Researcher: The target is an antibiotic biosynthesis monooxygenase from Actinomycetes: MLLVCRFATTPDLLARARTALELLTTADGCLGGELGRSVDEPDRWVLTVRFASVDAYRRALSPFPVREHVVPLLSEALADEPATFETLLRAKAGSVEQHESLRA

The starting binder is a nanobody: EVQLVESGGGLVQPGGSLRLSCAASGFTVSDYTMAWFRQAPGKEREGVSGIMVFAGITYYADSVKGRFTISSDNAKNTVYLQMNSLRPEDTAVYYCARAADDLTISLRAEYYDYWGKGTLVTVSS

A model of the two together, with the target as the first chain:
């Protein structure tokens, strides 16, 4: 499960993203995350977070600190592009795992 | 049987407000992403607002940000669209929809598999 949220620049985006990453990566089944800035469009940012499963993603969004600090940030994401993706391939150190789609 | 029933549409003057309701049955809204779409005559259906109900994540089309607010009342199994500062270009049939996946945070119609019959909103002096 991949979360890929895109944002326009705001003055406190970096600080809010730091808090979101700290809270989300504490959740069991969160595999990590990153905030990046586009090299081509400097006012465009991306927050990526990887989860082991759909259930891990749902559990990560349940705690009150996440609902208080992360949910408002995720609600500011640009909605004109997809933000949630099934993980179909995952690779590490040259080894590739294939995952079956949950969608028929 | 999944059903979505919209209500609250009507005629309103520019600058006015309306609150749309979507009463859901056959499923629990807190388990899904719900959205409002609209279709004006001669135009394609476009996404207006969505809510991932279990997490409270909301999102809006740029054309309605700051004017429209999506919310849910899980006890009533109902989703709302509060529409403020209405403009003539907001005139459309408004549809409530349920995403095929509770993980959707997109306003693309192809991600939604159940639709209401719509409620007409007319903004005119």
């Amino acid at each position: 499960m991949l979360l890929v949220c895109r944002f326009a620049t705001t003055p406190d985006l970096l600080a809010r993203a730091r808090t979101a990453l700290e809270l989300l990566t504490t959740a069991d089944g969160c595999l990590g995350g990153e905030l990046g800035r586009s090299v081509d469009e400097p006012d465009r940012w991306v927050l990526t977070v990887r989860f082991a499963s759909v259930d891990a993603y749902r559990r990560a969004l349940s705690p009150f600190p996440v609902r208080e600090h992360v949910v408002p940030l995720l609600s500011e994401a640009l909605a004109d592009e997809p933000a949630t993706f099934e993980t179909l391939l995952r690779a590490k150190a040259g080894s590739v795992e294939q995952h079956e789609s949950l969608r028929a | 049987e999944v059903q979505l029933v919209e209500s609250g549409g009507g005629l309103v003057q520019p600058g006015g407000s309306l609150r749309l309701s979507c009463a859901a049955s056959g499923f629990t809204v807190s388990d899904y992403t719900m959205a409002w779409f609209r279709q004006a005559p001669g135009k394609e259906r476009e996404g207006v607002s969505g809510i991932m109900v279990f997490a409270g994540i909301t999102y809006y089309a740029d054309s309605v940000k700051g004017r429209f607010t999506i919310s849910s009342d899980n006890a009533k199994n109902t989703v709302y669209l509060q529409m403020n500062s209405l403009r003539p270009e907001d005139t459309a049939v408004y549809y409530c929809a349920r995403a095929a996946d509770d993980l959707t945070i997109s306003l693309r119609a192809e991600y939604y598999d159940y639709w209401g019959k719509g409620t007409l909103v007319t903004v005119s002096s």

How does it sit?

Modeller: All structures and outcomes here are computed, not measured, with each effect inferred by comparing predicted interfaces. Numbering is sequential, and residues are the binder's unless marked as the target's.

In CDR2, Phe54, Ala55 and Ile57 cover a helical patch including target Leu61, Val71 and Leu74. In CDR3, Asp101 and Asp102 form salt bridges with target Arg103 and Arg58, Leu103 rests against target Val54 and Tyr57, and later residues follow the target's loop from Ala79 to Thr84.

Researcher: With that as the baseline, the first trial is Val53Ile. What happens?

Modeller: Val53 has no stable target contact, and predicted binding stays about the same. Isoleucine finds no partner either, so valine stays.

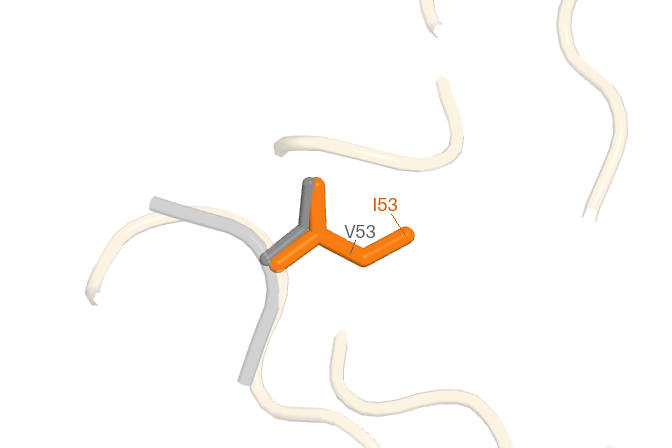
Val53Ile, with the old side chain gray and the new orange; target residues, blue elsewhere, are too distant to draw. Dashes in these pictures mark polar contacts in a single prediction; the discussion ignores those that don't recur across predictions.

Researcher: And Ile57Tyr, where isoleucine lies against target Val71 and Leu74?

Modeller: It is expected to be a weaker binder. No reliable pose emerges; perhaps the ring is too bulky for this hydrophobic patch.

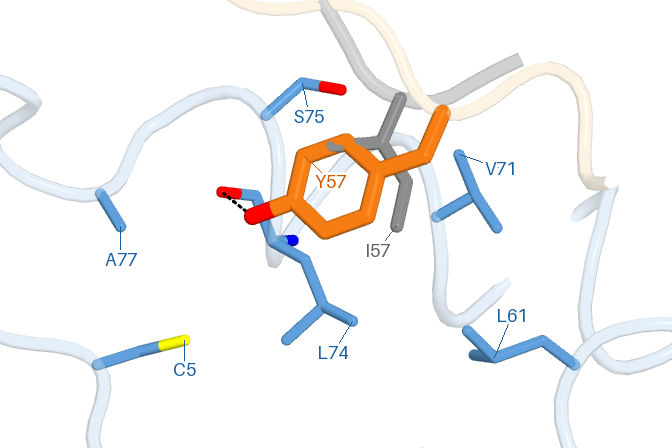
Ile57Tyr beside target Leu61, Val71 and Leu74.

Researcher: What about Phe54Tyr with Leu103Phe?

Modeller: Phe54 contacts target Arg58 and Leu61, and Leu103 target Val54 and Tyr57. The variant is less likely to bind, by the model, and cannot be placed confidently. Either enlargement could crowd the interface.

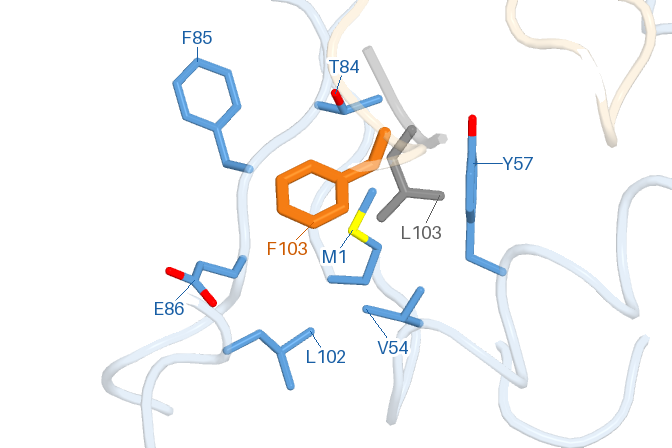
Leu103Phe near target Val54, Tyr57 and Thr84.

Researcher: Next is Phe54Asp with Thr58Glu.

Modeller: The old residues make backbone hydrogen bonds to target Arg67 and Ser75, respectively. This design is about as likely to bind, by the model, so the baseline stays. Asp54 has no lasting contact, Glu58 grazes target Val71, and Ala55 leaves target Leu61. The contacts don't explain why these losses are tolerated.

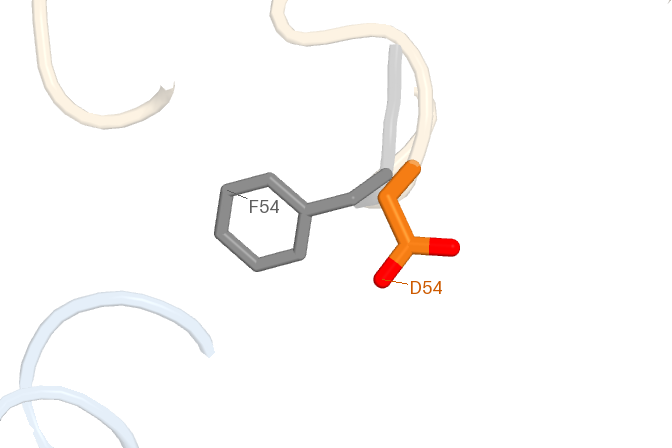
Phe54Asp, with the old binder overlaid on the new pose and no target residue near enough to draw.

Researcher: How about Leu103Ile with Arg108Lys?

Modeller: Leu103 sits against target Val54 and Tyr57, while Arg108 brushes target Asp80. Expected binding is much the same, and neither substitution is kept. Ile103 trades target Val54 for target Met1 and retains a backbone hydrogen bond to target Thr84; Lys108 still brushes its neighbour. Similar chemistry probably does a similar job.

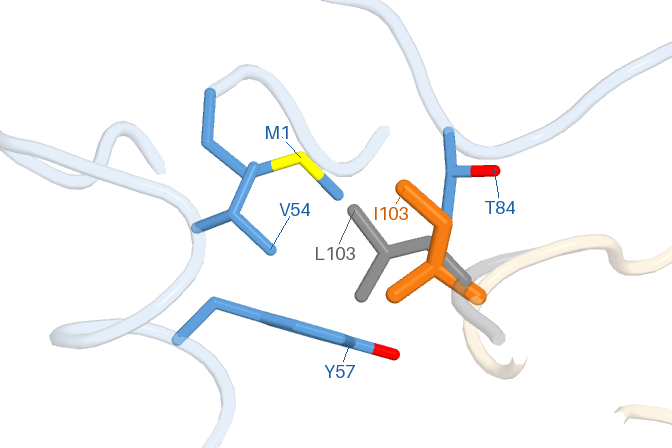
Leu103Ile among target Met1, Val54, Tyr57 and Thr84.

Researcher: What does Asp102Glu do, at the salt bridge to target Arg58?

Modeller: It is expected to give a stronger binder, which becomes the baseline. The bridge persists, and the extra methylene may let the carboxylate meet the arginine more comfortably.

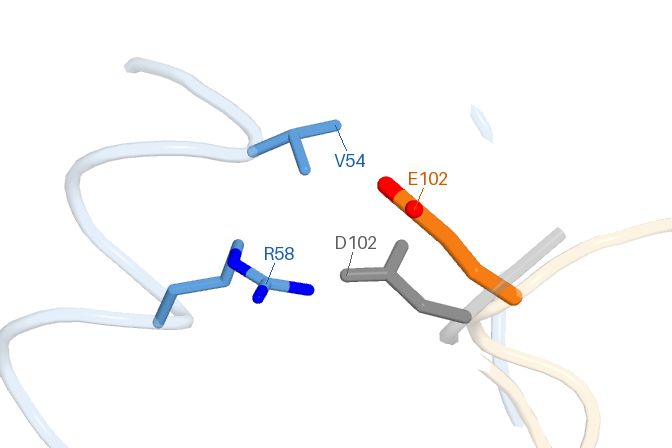
Asp102Glu beside target Val54 and Arg58.

Researcher: And Asp101Ser with Glu102Phe, where the acids pair with target Arg103 and Arg58?

Modeller: By the model, binding is less likely. Ser101 has no steady partner, and Phe102 leans on target Val54 and Arg58. Asp31 picks up a bridge to target Arg58, apparently too little to replace the original bridges.

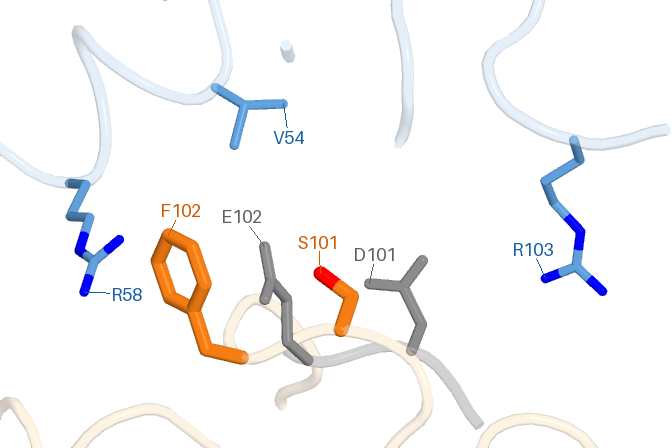
Asp101Ser and Glu102Phe with target Val54, Arg58 and Arg103.

Researcher: What about Asp101Tyr alone, at the bridge to target Arg103?

Modeller: A weaker binder is expected. Tyrosine touches and hydrogen-bonds to that arginine, and Asp31 again bridges to target Arg58. This suggests that a neutral contact at 101 cannot replace the charge pairing.

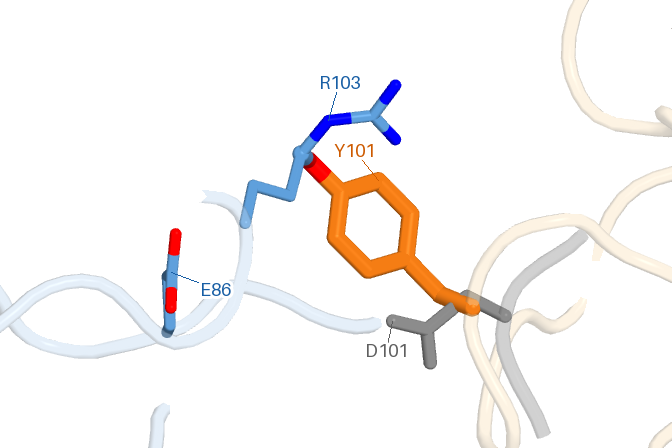
Asp101Tyr near target Glu86 and Arg103.

Researcher: The next trial combines Asp101Glu and Ser106Arg.

Modeller: Asp101 pairs with target Arg103, and Ser106 hydrogen-bonds to the backbone of target Ala79. The model makes this design far less likely to bind. Its pose is uncertain; arginine may crowd the target's loop, or the longer acid may fit poorly.

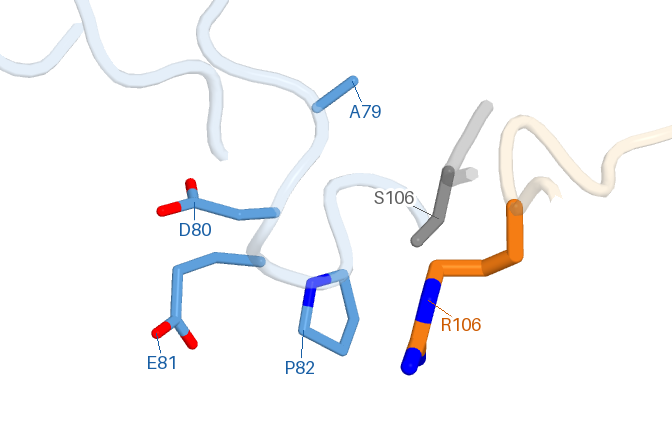
Ser106Arg beside target Ala79 through Pro82.

Researcher: And Phe54Leu with Ser106Thr?

Modeller: Phe54 lies on target Arg58 and Leu61, and Ser106 bonds to target Ala79. The result is expected to be a far weaker binder, with no dependable pose. Threonine keeps a hydroxyl, but its methyl may not fit; leucine could also be responsible.

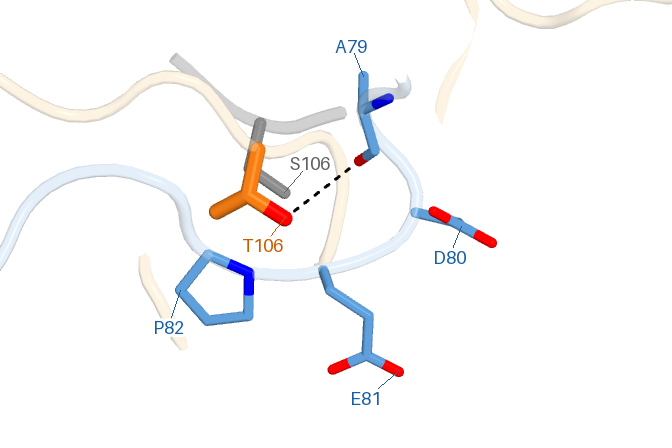
Ser106Thr beside target Ala79 through Pro82.

Researcher: What of Phe54Tyr with Ser106Tyr, at those same contacts?

Modeller: Binding is far less likely, by the model, and the placement is again unresolved. Every Ser106 replacement is larger, which suggests limited room, although none is tested alone.

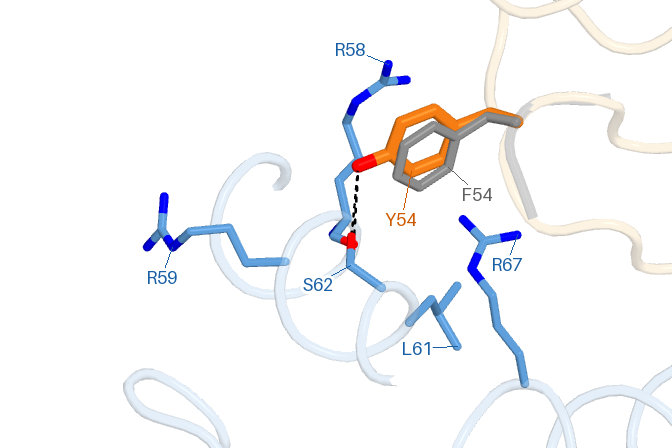
Phe54Tyr near target Arg58, Leu61 and Arg67.

Researcher: Next comes Met52Tyr with Glu110Arg.

Modeller: In the baseline, Met52 only grazes target Tyr57, and Glu110 has no stable contact. This is expected to be a stronger binder, and both substitutions carry forward. Tyr52 lightly touches target Tyr57 and Arg58, Arg110 has no steady target partner, and Ser106 gains a hydrogen bond to the backbone of target Glu81. Subtle loop repositioning may help, but neither substitution can take sole credit.

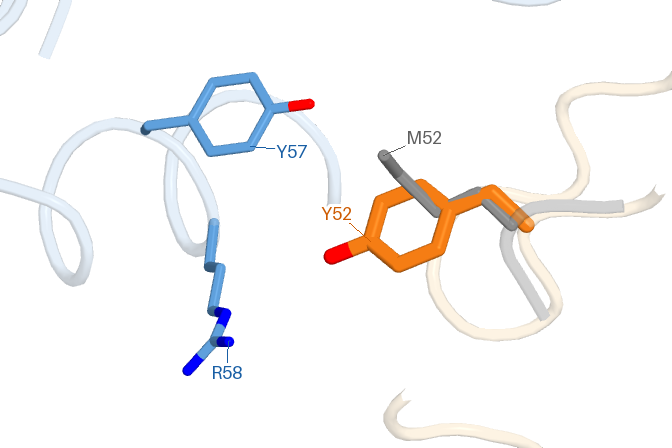
Met52Tyr beside target Tyr57 and Arg58.

Researcher: How do Thr58His and Leu107Asn fare together?

Modeller: Thr58 makes a backbone hydrogen bond to target Ser75; Leu107 rests on target Ala79, bonded backbone to backbone. The design is more likely to bind, by the model, and becomes the baseline. Those bonds survive, His58 adds packing and another hydrogen bond with target Ser75, and Asn107 also reaches target Asp80. Among other shifts, Tyr52 gains a hydrogen bond to target Arg58, while Ile105 leaves target Ala83. The new side chains plausibly suit these polar neighbours, though their contributions cannot be separated.

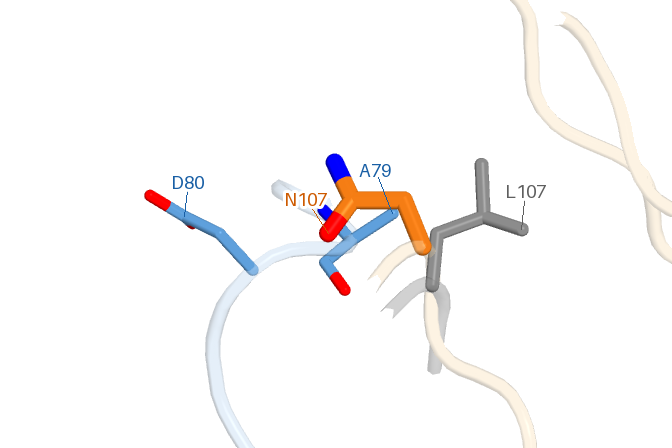
Leu107Asn beside target Ala79 and Asp80.

Researcher: And Ile57Val with His58Ser?

Modeller: Ile57 covers target Val71 and Leu74, and His58 holds target Ser75. A far weaker binder is expected. No trustworthy pose emerges, but shortening both neighbours may remove too much contact with the helix.

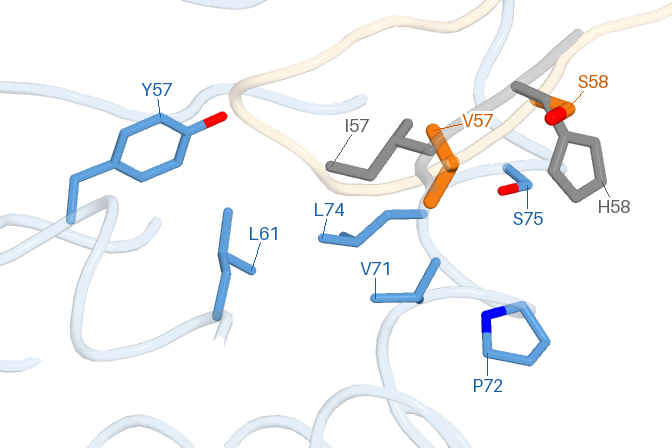
Ile57Val and His58Ser overlaid on the earlier pose, near target Val71, Leu74 and Ser75.

Researcher: What if Ile57Val comes with Leu103Phe, where leucine now touches target Met1, Val54, Tyr57 and Arg103?

Modeller: That design is far less likely to bind, by the model. Val57 keeps isoleucine's partners, target Val71 and Leu74. Phe103 leaves target Val54 and Tyr57 for target Thr84 and Glu86, and Ser106 loses its bond to target Ala79. The ring may displace CDR3, though valine could contribute.

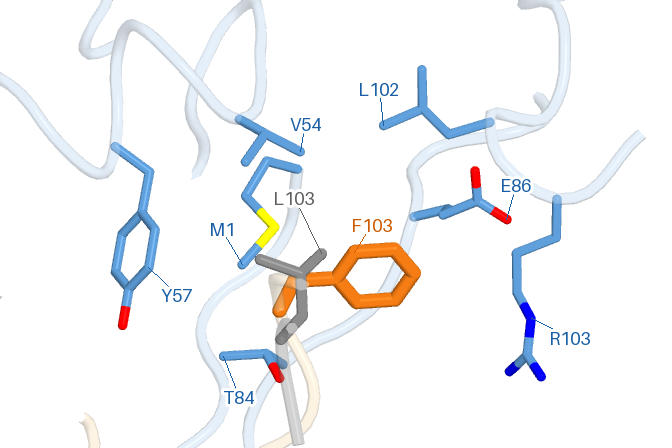
Leu103Phe among target Met1, Val54, Tyr57, Thr84 and Glu86.

Researcher: What about Ile57Gln with Asn107Val?

Modeller: Ile57 meets target Val71 and Leu74, and Asn107 target Ala79 and Asp80. The variant is expected to be a much weaker binder and has no reliable placement. It may mismatch both sites, setting an amide against hydrocarbon and a hydrophobic branch beside an acid.

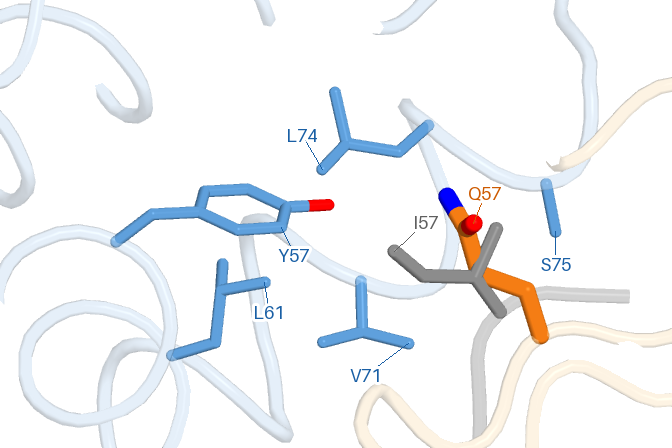
Ile57Gln near target Leu61, Val71 and Leu74.

Researcher: And Asp31Ser with Ile57Asn?

Modeller: Asp31, in CDR1, skims target Arg58, while Ile57 occupies its hydrophobic patch. By the model, binding is far less likely. Ser31 keeps the light contact, but Asn57 only grazes target Val71, Leu74 and Ser75, and His58 loses a hydrogen bond to that serine. Lost hydrophobic packing is the likelier cause, though it isn't isolated.

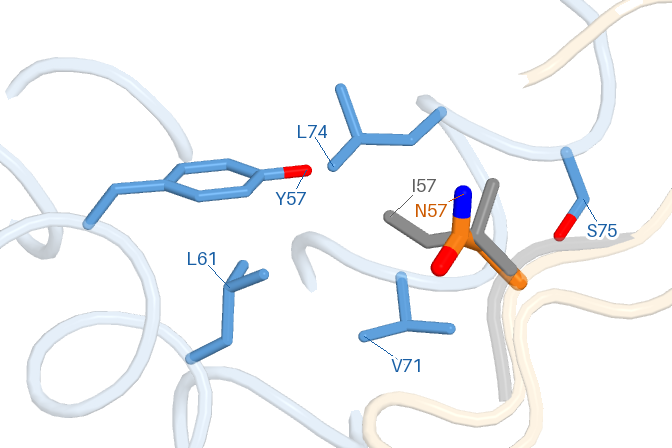
Ile57Asn near target Val71, Leu74 and Ser75.

Researcher: How about Gly56Ser with His58Ser?

Modeller: Gly56 brushes target Val71 and Ser75, and His58 engages the latter. This is expected to be a weaker binder. Ser56 makes only glancing contacts and Ser58 keeps just the backbone bond, while Ile57 loses target Val71 and Leu103 loses target Arg103. Removing histidine's contacts may explain it, as might restricting glycine's flexible backbone.

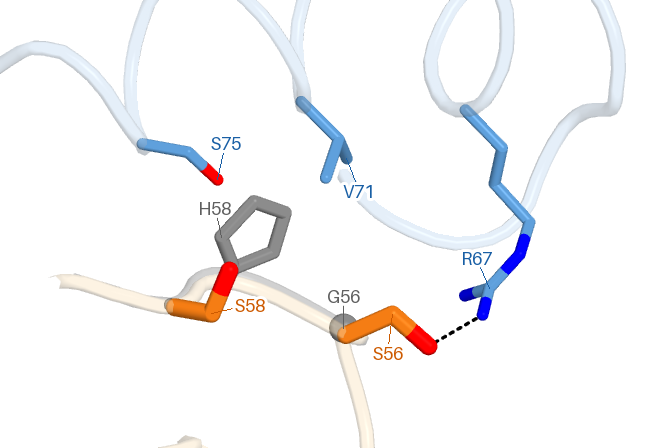
Gly56Ser and His58Ser with target Arg67, Val71 and Ser75.

Researcher: Which design is best overall?

Modeller: The one carrying Met52Tyr, Thr58His, Asp102Glu, Leu107Asn and Glu110Arg. It has a confidently predicted interface and is expected to be a far stronger binder than the start.

Its sequence is: EVQLVESGGGLVQPGGSLRLSCAASGFTVSDYTMAWFRQAPGKEREGVSGIYVFAGIHYYADSVKGRFTISSDNAKNTVYLQMNSLRPEDTAVYYCARAADELTISNRARYYDYWGKGTLVTVSS

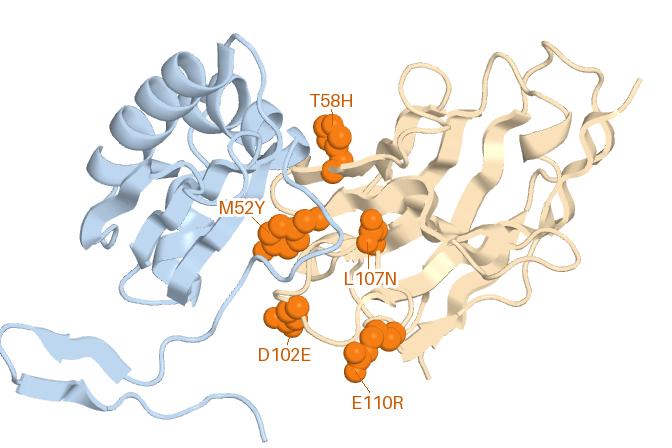
The final complex, with the target pale blue, the binder pale orange and side chains changed from the start as orange spheres.

Researcher: So what does this target want from a binder?

Modeller: The predictions favor acids facing its arginines: Asp101 for target Arg103, and glutamate over aspartate at 102 for target Arg58. They favor aliphatic side chains on its hydrophobic patches: Ile57 against target Val71 and Leu74, and leucine or isoleucine at 103 against target Tyr57. Around these, they favor polar residues, with His58 at target Ser75, a small Ser106 and Asn107 along target Ala79, and Tyr52 at target Arg58, though that evidence comes from paired substitutions.

They disfavor removing the charge at 101 and putting tyrosine at 57. Judging from pairs, it is also best to avoid smaller or polar residues at 57, serine at 58, phenylalanine at 103 and larger side chains at 106.